# Fitting a nanobody to a PadR family regulator

The starting design was a 116-residue nanobody modelled against the helices and strands of a PadR family transcriptional regulator from Coprococcus catus. All structures and binding outcomes here were computed predictions, and none was measured experimentally.

Target sequence: MNKNEEAMITKLKRSTTEVLLLSLLSQKDMYGYQLTAEMKQQSNGLCNYNETTFYPILNRLLNQNMISMTRMITDQQRVRVYYHLEESGKEYYEDLKRACRLYMTTIDKILSSTEVNNNEPFN

Starting nanobody: QVQLVESGGGLVRTGGSLRLSCAASGSNVYIIETKWYRQAPGLQREWIATIRGGGRKEYASSVEGRFTGSRENEETVYLYLNNLEPEDTAVYYCEVLFMGEEGLYWGQGTQVTVSS

The two are predicted to dock like this:
């Protein structure tokens, strides 16, 4: 990937971080490190965030009661904070997901309209 | 490294008020749960308040209605002590859980002394 492509991907990652984070929590409760590991794994390495990137988003969602936290003590006597997606958070996630899918479909149609028609399928 | 600084204690008369502060230092620190405790001489440490993100607050019956916890921002939490009585004399401690951290942090304590 060249510099221009990397810059575009970085901008897209910034604008989609919240909906992707909500998508992870919609699958199961997770703690902070697990969120970054799952994001990286499910994106095949494209979405490799620092944990600190999630903190402002998690804090806002907590303050809005869209997610909740549970303090748990592990077998190794560590404290972990698991985040749980609440019902209002699920509704918010569904709204964001619909908007994101609509926008991505619209963008794809615009970008495809500048391609030469040659009766070959696009891949 | 994250550090906690407790402040705001002191000497007040019965019926007086104080504001205790628990402030974190460091970059990208987010307090998500604070518990307040106090320990009077010769007594066990007593839980008095819990303040969580989302505005949820819980108080021990001994202080409910007189003490109010609040979160000023992501790095600072206050405990307002009102209508103080001599029985409130103690060292006050905050215990803080930070987002992303796997351990609990304690402040060094701040002395509150209430005179008759």
């Amino acid at each position: 990937m060249n510099k221009n492509e990397e810059a575009m991907i970085t901008k897209l990652k910034r604008s989609t971080t919240e909906v992707l984070l909500l998508s992870l929590l919609s699958q199961k409760d997770m703690y902070g490190y697990q969120l970054t590991a799952e994001m990286k794994q499910q994106s095949n390495g494209l979405c490799n965030y620092n944990e600190t990137t999630f903190y402002p988003i998690l804090n806002r969602l907590l303050n809005q009661n869209m997610i909740s936290m549970t303090r748990m003590i592990t077998d190794q006597q560590r404290v972990r904070v698991y985040y749980h997606l609440e019902e209002s958070g699920k509704e918010y996630y569904e709204d964001l997901k619909r908007a994101c899918r609509l926008y991505m479909t619209t963008i794809d149609k615009i970008l495809s309209s500048t391609e030469v028609n040659n009766n070959e399928p696009f891949n | 490294q994250v550090q906690l600084v407790e402040s705001g204690g002191g000497l007040v008369r019965t019926g007086g008020s104080l504001r205790l502060s628990c402030a974190a230092s460091g970059s990208n620190v987010y307090i998500i749960e604070t518990k307040w405790y106090r320990q009077a001489p010769g007594l066990q440490r007593e839980w008095i308040a819990t303040i969580r993100g989302g505005g949820r607050k819980e108080y021990a019956s001994s202080v409910e209605g007189r003490f109010t916890g609040s979160r000023e921002n992501e790095e600072t939490v206050y405990l307002y002590l009102n209508n103080l009585e001599p029985e409130d004399t103690a060292v006050y401690y905050c215990e803080v859980l930070f987002m992303g951290e796997e351990g609990l942090y304690w402040g060094q304590g701040t002395q509150v002394t209430v005179s008759s």

Numbering runs sequentially along each chain, not by an antibody scheme.

On the helical side, the binder's Y30 and M99 lay against target Y55 and N59, while framework residues R71 and E74 hydrogen-bonded to that asparagine. CDR2 sat near target N65. On the strands, binder I32, L97 and L104 covered a patch around target V79 and V81. Binder E33 and E95 formed salt bridges with the target's own R71, and binder E102 with target R78.

## The strand face and the CDR2 edge

Round 1 made I32->V/E95->Q/L97->F/L104->R. I32 had touched target L62 and V81, E95 had paired with target R71, and both leucines had rested on target R71 and V79. The variant ranked far worse and had no reliable pose. Removing an acid while adding a positive charge near the target arginine was a plausible cause, though four simultaneous replacements could not be separated.

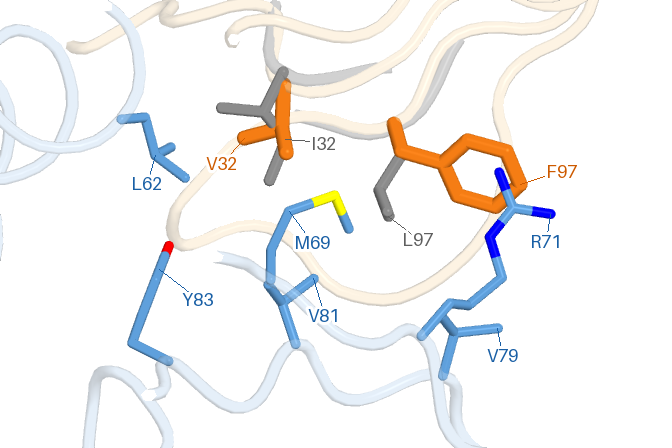
I32->V and L97->F laid onto the parent pose near target L62, R71, V79 and V81, with old side chains gray, new ones orange and target residues blue. Only one of the repeated predictions is pictured each time, with dashes for its possible hydrogen bonds; a bond that most other predictions lack is treated as absent in the text.

Round 2 tried L97->F/G103->S in CDR3, where L97 had contacted target R71, V79 and V81, and G103 had no stable partner. The calculation disfavored the pair and left its placement uncertain. The ring may have crowded the strands, or serine may have restricted the loop.

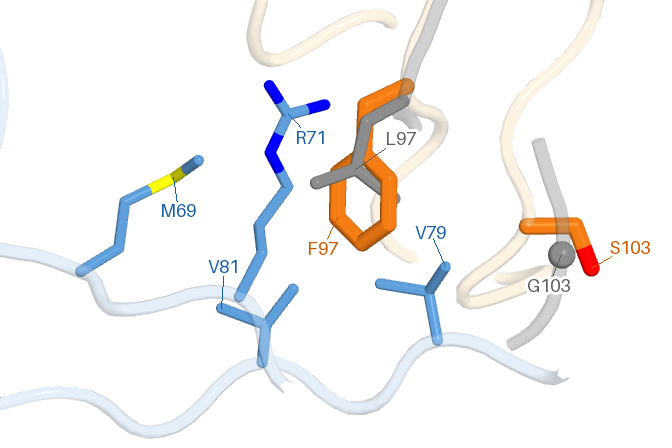
L97->F and G103->S with target M69, R71, V79 and V81.

In round 3, G54->R/L104->F replaced a glycine whose backbone hydrogen-bonded to target N65 and a leucine lying on target R71 and V79. This was predicted to be deleterious. No dependable pose emerged, but glycine allows backbone angles that other residues resist, so losing it may have disturbed the CDR2 turn.

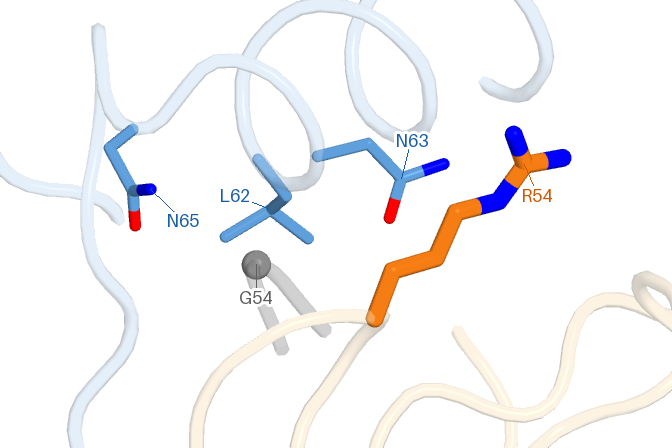
G54->R laid onto the parent pose beside target L62, N63 and N65.

Round 4 introduced E33->Q/L104->E, altering one salt-bridge partner of target R71 and the leucine beside target V79. The change was expected to hurt badly, and the complex could not be placed with confidence. The new acid apparently did not substitute for the old one, perhaps because it faced a partly nonpolar surface.

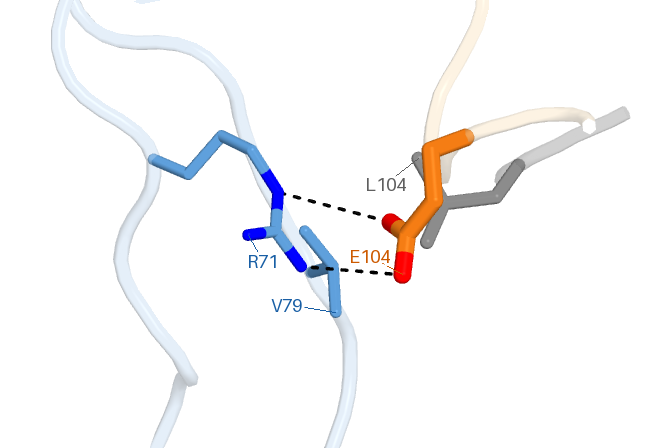
L104->E next to target R71 and V79.

Round 5 combined R52->L/G54->R. R52 had only grazed target M69, while G54 had supplied the backbone bond to target N65. The design ranked worse, without a trustworthy pose. A second setback involving G54->R cast suspicion on that replacement, although it was never tested alone.

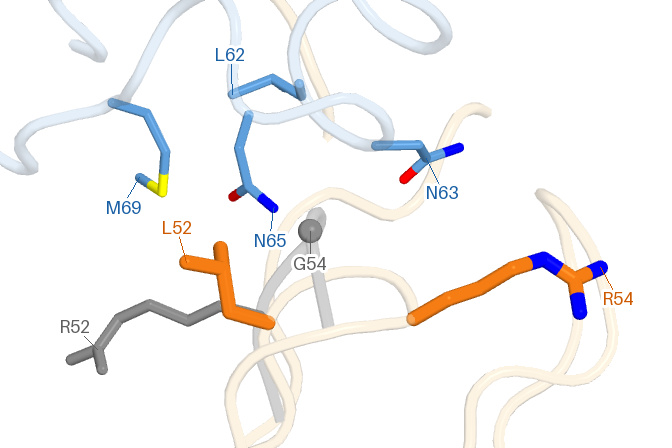
R52->L and G54->R overlaid on the parent pose near target N65 and M69.

Round 6 made L97->I/E102->F. L97 had sat on the target's valine patch, and E102 had both a salt bridge to target R78 and a backbone hydrogen bond with target V79. The pair was disfavored, and its contacts remained unresolved. Phenylalanine cannot form a salt bridge, which offered one likely cost.

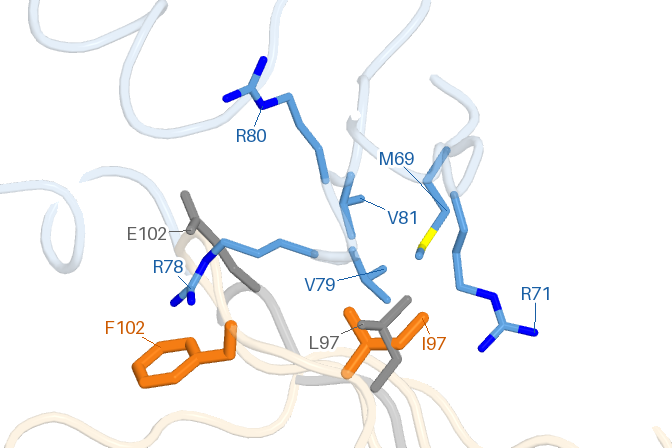
L97->I and E102->F among target R71, R78, V79 and V81.

In round 7, M99->R/L104->W changed a methionine nestled against target Y55, L58 and N59, along with the leucine on target R71 and V79. The prediction was strongly deleterious, with no convincing pose. Burying a charge against the helix may have been costly, as may the bulk of tryptophan.

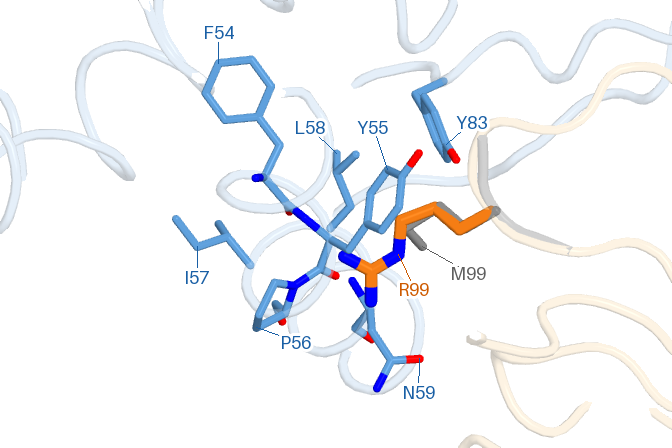
M99->R laid onto the parent pose against target Y55, L58 and N59.

Round 8 tried Y30->D/R52->V/E95->D/E102->D. Y30 had covered target Y55, P56 and N59, R52 had brushed target M69, and the glutamates had reached target R71 and R78. This variant ranked far worse, leaving the starting design as the parent sequence. Its geometry was uncertain, but it gave up an aromatic surface, and the shorter acids may have fallen short of their arginines.

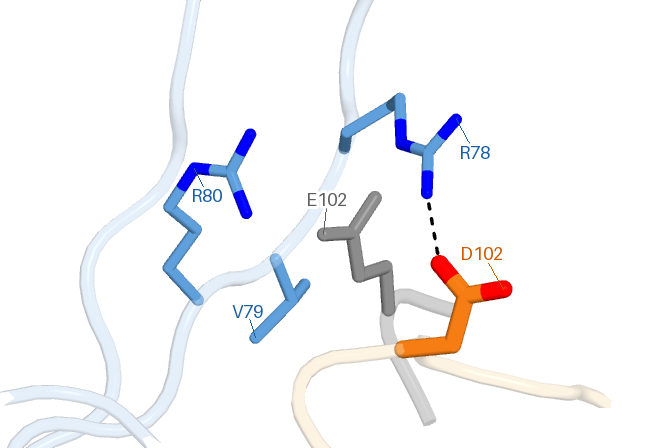
E102->D beside target R78, V79 and R80.

## CDR1 and CDR2 around target L62 and M69

Round 9 made R52->Q/K57->T, removing two positive charges from CDR2. R52 had marginal contact with target M69, and K57 had no steady partner. The pair was predicted to be beneficial and became the parent sequence. Q52 settled against target M69, while binder E102 lost its packing on target R78. Less positive charge may have suited this arginine-rich site, but neither replacement could be credited alone.

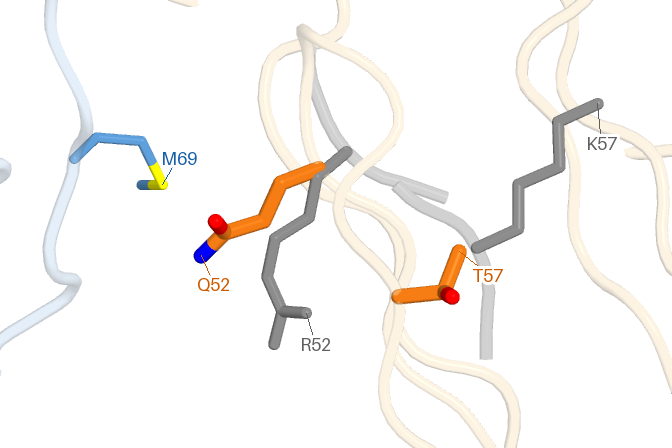
R52->Q and K57->T with target M69.

Round 10 tested G54->D/L104->I, at the backbone bond to target N65 and the packing contact with target V79. The calculation strongly disfavored it and gave no reliable pose. Variants with either charge at position 54 had now lost ground, suggesting a need for glycine, though each carried a second replacement.

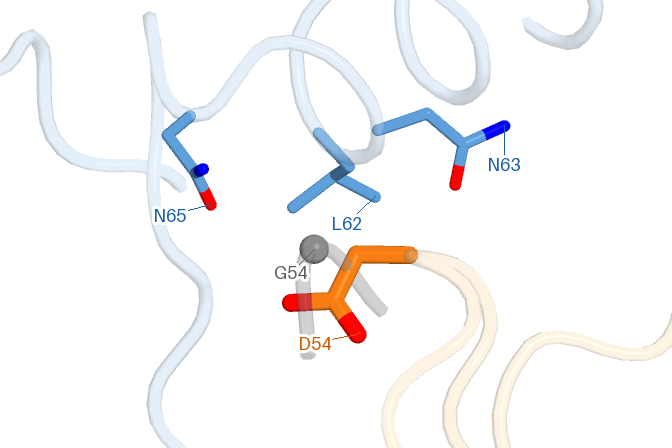
G54->D near target L62, N63 and N65.

In round 11, I32->L/E101->R changed a residue touching target L62 and V81 and another that skimmed target V79. The result was predicted to be neutral, so the parent sequence stayed. L32 kept only the V81 contact, and binder N28 gained one with target T52. R101 remained peripheral, which may explain why a charge reversal was tolerated.

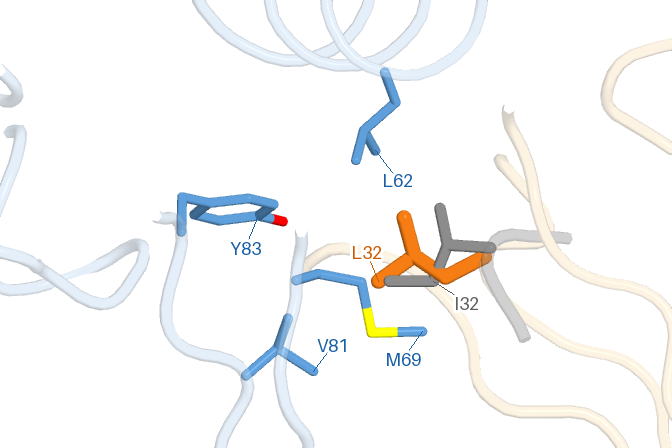
I32->L among target L62, M69, V81 and Y83.

Round 12 combined N28->I/I32->L. N28 had no persistent contact in the parent sequence, and I32 lay on target L62 and V81. This version ranked better and was carried forward. L32 again touched target V81, I28 found no steady partner, and binder E102 regained its packing on target R78. Comparison with round 11 pointed to I28 or the retained E101, but the contacts did not clearly explain the gain.

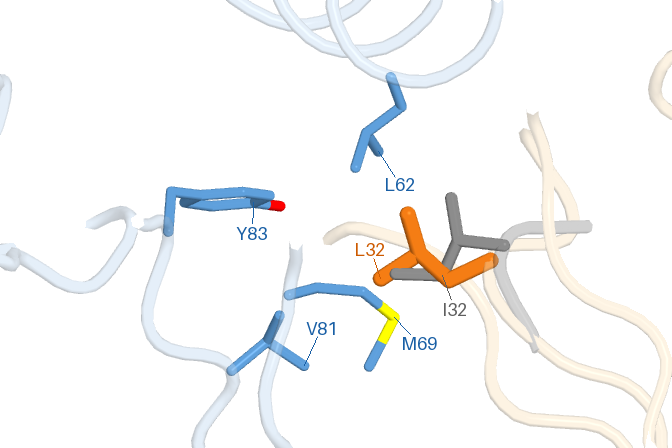
I32->L with target L62, M69, V81 and Y83.

Round 13 made L32->I/Q52->L, where L32 had rested on target V81 and Q52 now only grazed target M69. It was expected to hurt. I32 reached target L62, M69 and V81, while L52 stayed marginal, so broader contact did not mean a better design. Leucine's shape at 32 or glutamine's polarity at 52 may have mattered more.

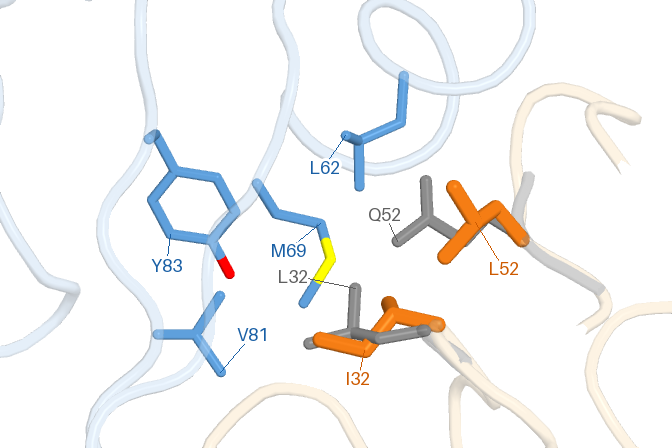
L32->I and Q52->L near target L62, M69 and V81.

Round 14 tried Q52->V/G53->Y. Both old residues had made light contact, Q52 with target M69 and G53 with target L62, N63 and N65. The variant ranked worse. V52 packed against M69, and Y53 against L62 and N63, hydrogen-bonding to the latter. However, binder G54 lost its bond to target N65 and binder K35 its packing on target R71, suggesting that the ring was accommodated at the expense of existing contacts.

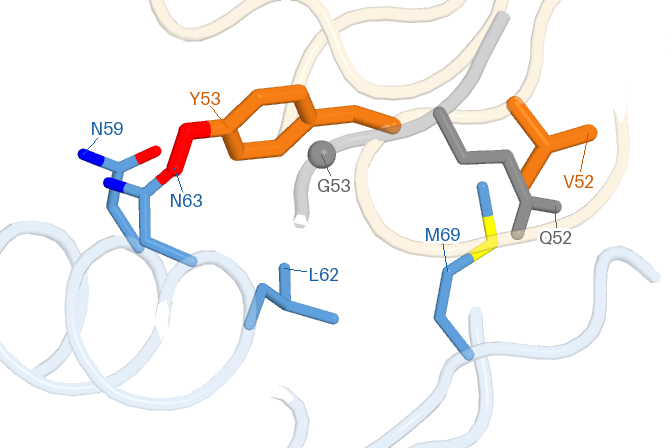
Q52->V and G53->Y beside target N59, L62, N63 and M69.

In round 15, G53->S/L97->W enlarged that same glycine and the leucine over target R71, V79 and V81. This was predicted to be highly deleterious. S53 hydrogen-bonded to target N63, W97 kept the leucine's partners, and binder L32 gained target M69. Yet target R71 lost its E95 salt bridge and K35 packing, and target V79 its backbone bond with E102. Tryptophan may have wedged CDR3 away from the strands.

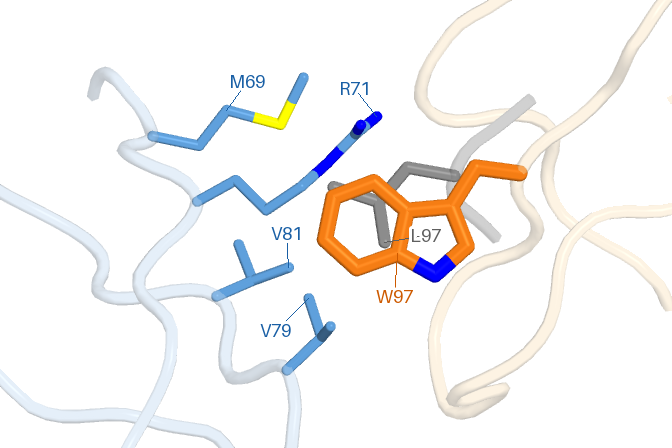
L97->W against target M69, R71, V79 and V81.

Round 16 made G53->P/R56->K. G53 had lightly touched target L62, N63 and N65, and R56 had just reached N65. The calculation favored the pair, which became the parent sequence. P53 packed against target L62, K56 brushed target N65 and S68, and binder L32 gained target M69. Proline plausibly added a compact nonpolar contact and stiffened the turn without sacrificing the G54 bond.

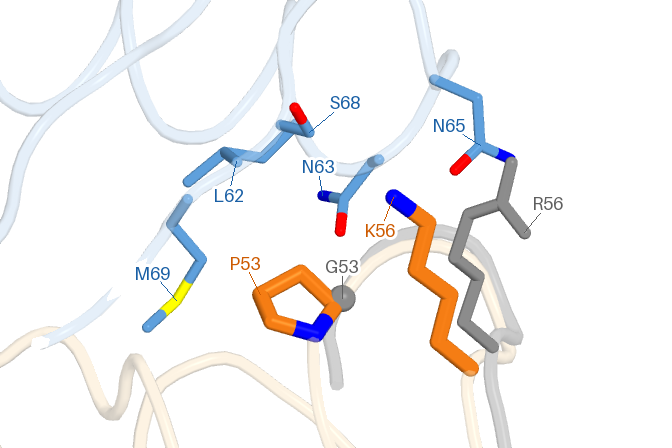
G53->P and R56->K with target L62, N65, S68 and M69.

## CDR3 around target R71 and V79

Round 17 introduced K35->R/L97->V/E101->Y/L104->V. K35 had lain against target R71 despite their like charges, both leucines had covered target R71 and V79, with L97 also reaching V81, and E101 had skimmed V79. The set was expected to help and was kept. R35 and Y101 made much the same contacts as their predecessors, V97 gave up V81, and V104 retained only glancing contact. Smaller side chains may have let CDR3 sit more comfortably, but the contacts gave no clear explanation.

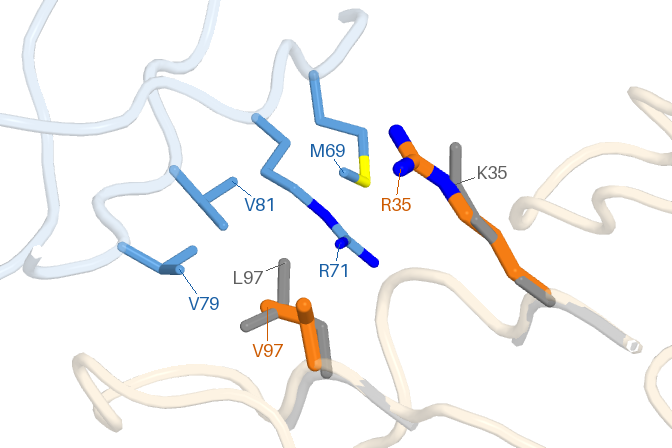
K35->R and L97->V around target M69, R71, V79 and V81.

Round 18 made V97->A/V104->T. V97 had packed against target R71 and V79, which V104 only brushed. The design ranked worse. A97 had no stable contact, T104 leaned on target V79, and binder E102 lost its salt bridge with target R78. Alanine was probably too small to fill the space over the strands.

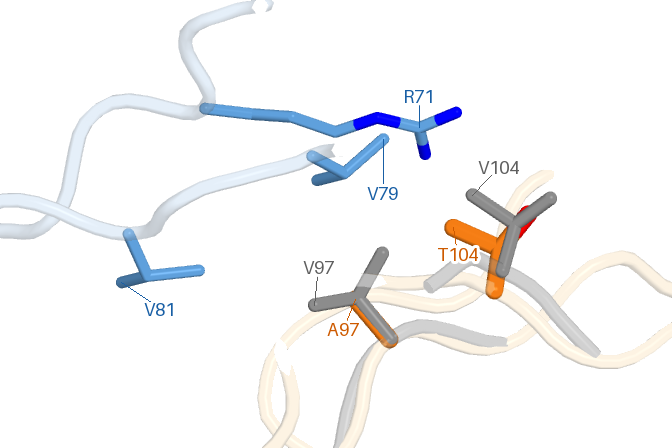
V97->A and V104->T near target R71, V79 and V81.

In round 19, E95->N/G100->A replaced an acid paired with target R71 and a glycine lightly touching target E51 and Y55. The calculation disfavored it. N95 made a hydrogen bond in place of the salt bridge, and binder E102 lost its backbone bond with target V79. Binder A100, E33 and P53 gained packing on target Y55, R71 and M69, respectively, which apparently did not repay those losses.

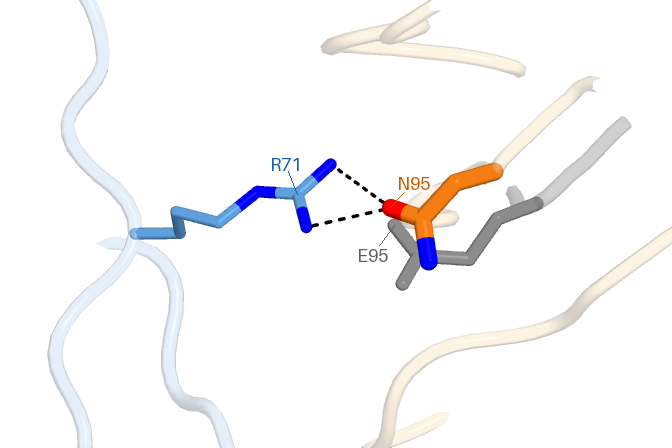
E95->N facing target R71.

## What the target surface asks of a binder

The best design came from round 17, included the replacements from rounds 9, 12 and 16, and ranked far better than the start, with a confidently predicted interface.

Final nanobody: QVQLVESGGGLVRTGGSLRLSCAASGSIVYILETRWYRQAPGLQREWIATIQPGGKTEYASSVEGRFTGSRENEETVYLYLNNLEPEDTAVYYCEVVFMGYEGVYWGQGTQVTVSS

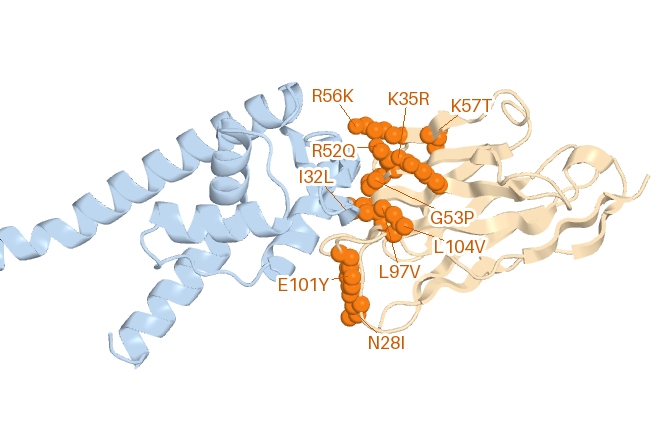
The whole final complex, with the target pale blue, the binder pale orange and side chains that differ from the start as orange spheres.

The predictions favored keeping binder glutamates at 33 and 95 for target R71, and at 102, which in the final model bridged target R78 and R80 and bonded to the V79 backbone. On the helical side, the best design retained aromatic Y30 and nonpolar M99 around target Y55, plus hydrogen bonds from binder R71 and E74 to target N59.

Between these anchors, the calculation favored modest nonpolar side chains: L32 on target M69 and V81, P53 on target L62, and V97 on target R71 and V79. Polar Q52 lay against target M69, and G54 held the bond to target N65.

Disfavored designs removed or shortened the anchoring acids, put aromatics or alanine at 97, replaced G54, or placed charges at 30, 99 or 104. Because every round changed several residues, these preferences remained inferences, but added contacts repeatedly failed to improve the ranking when existing salt bridges or backbone hydrogen bonds were lost.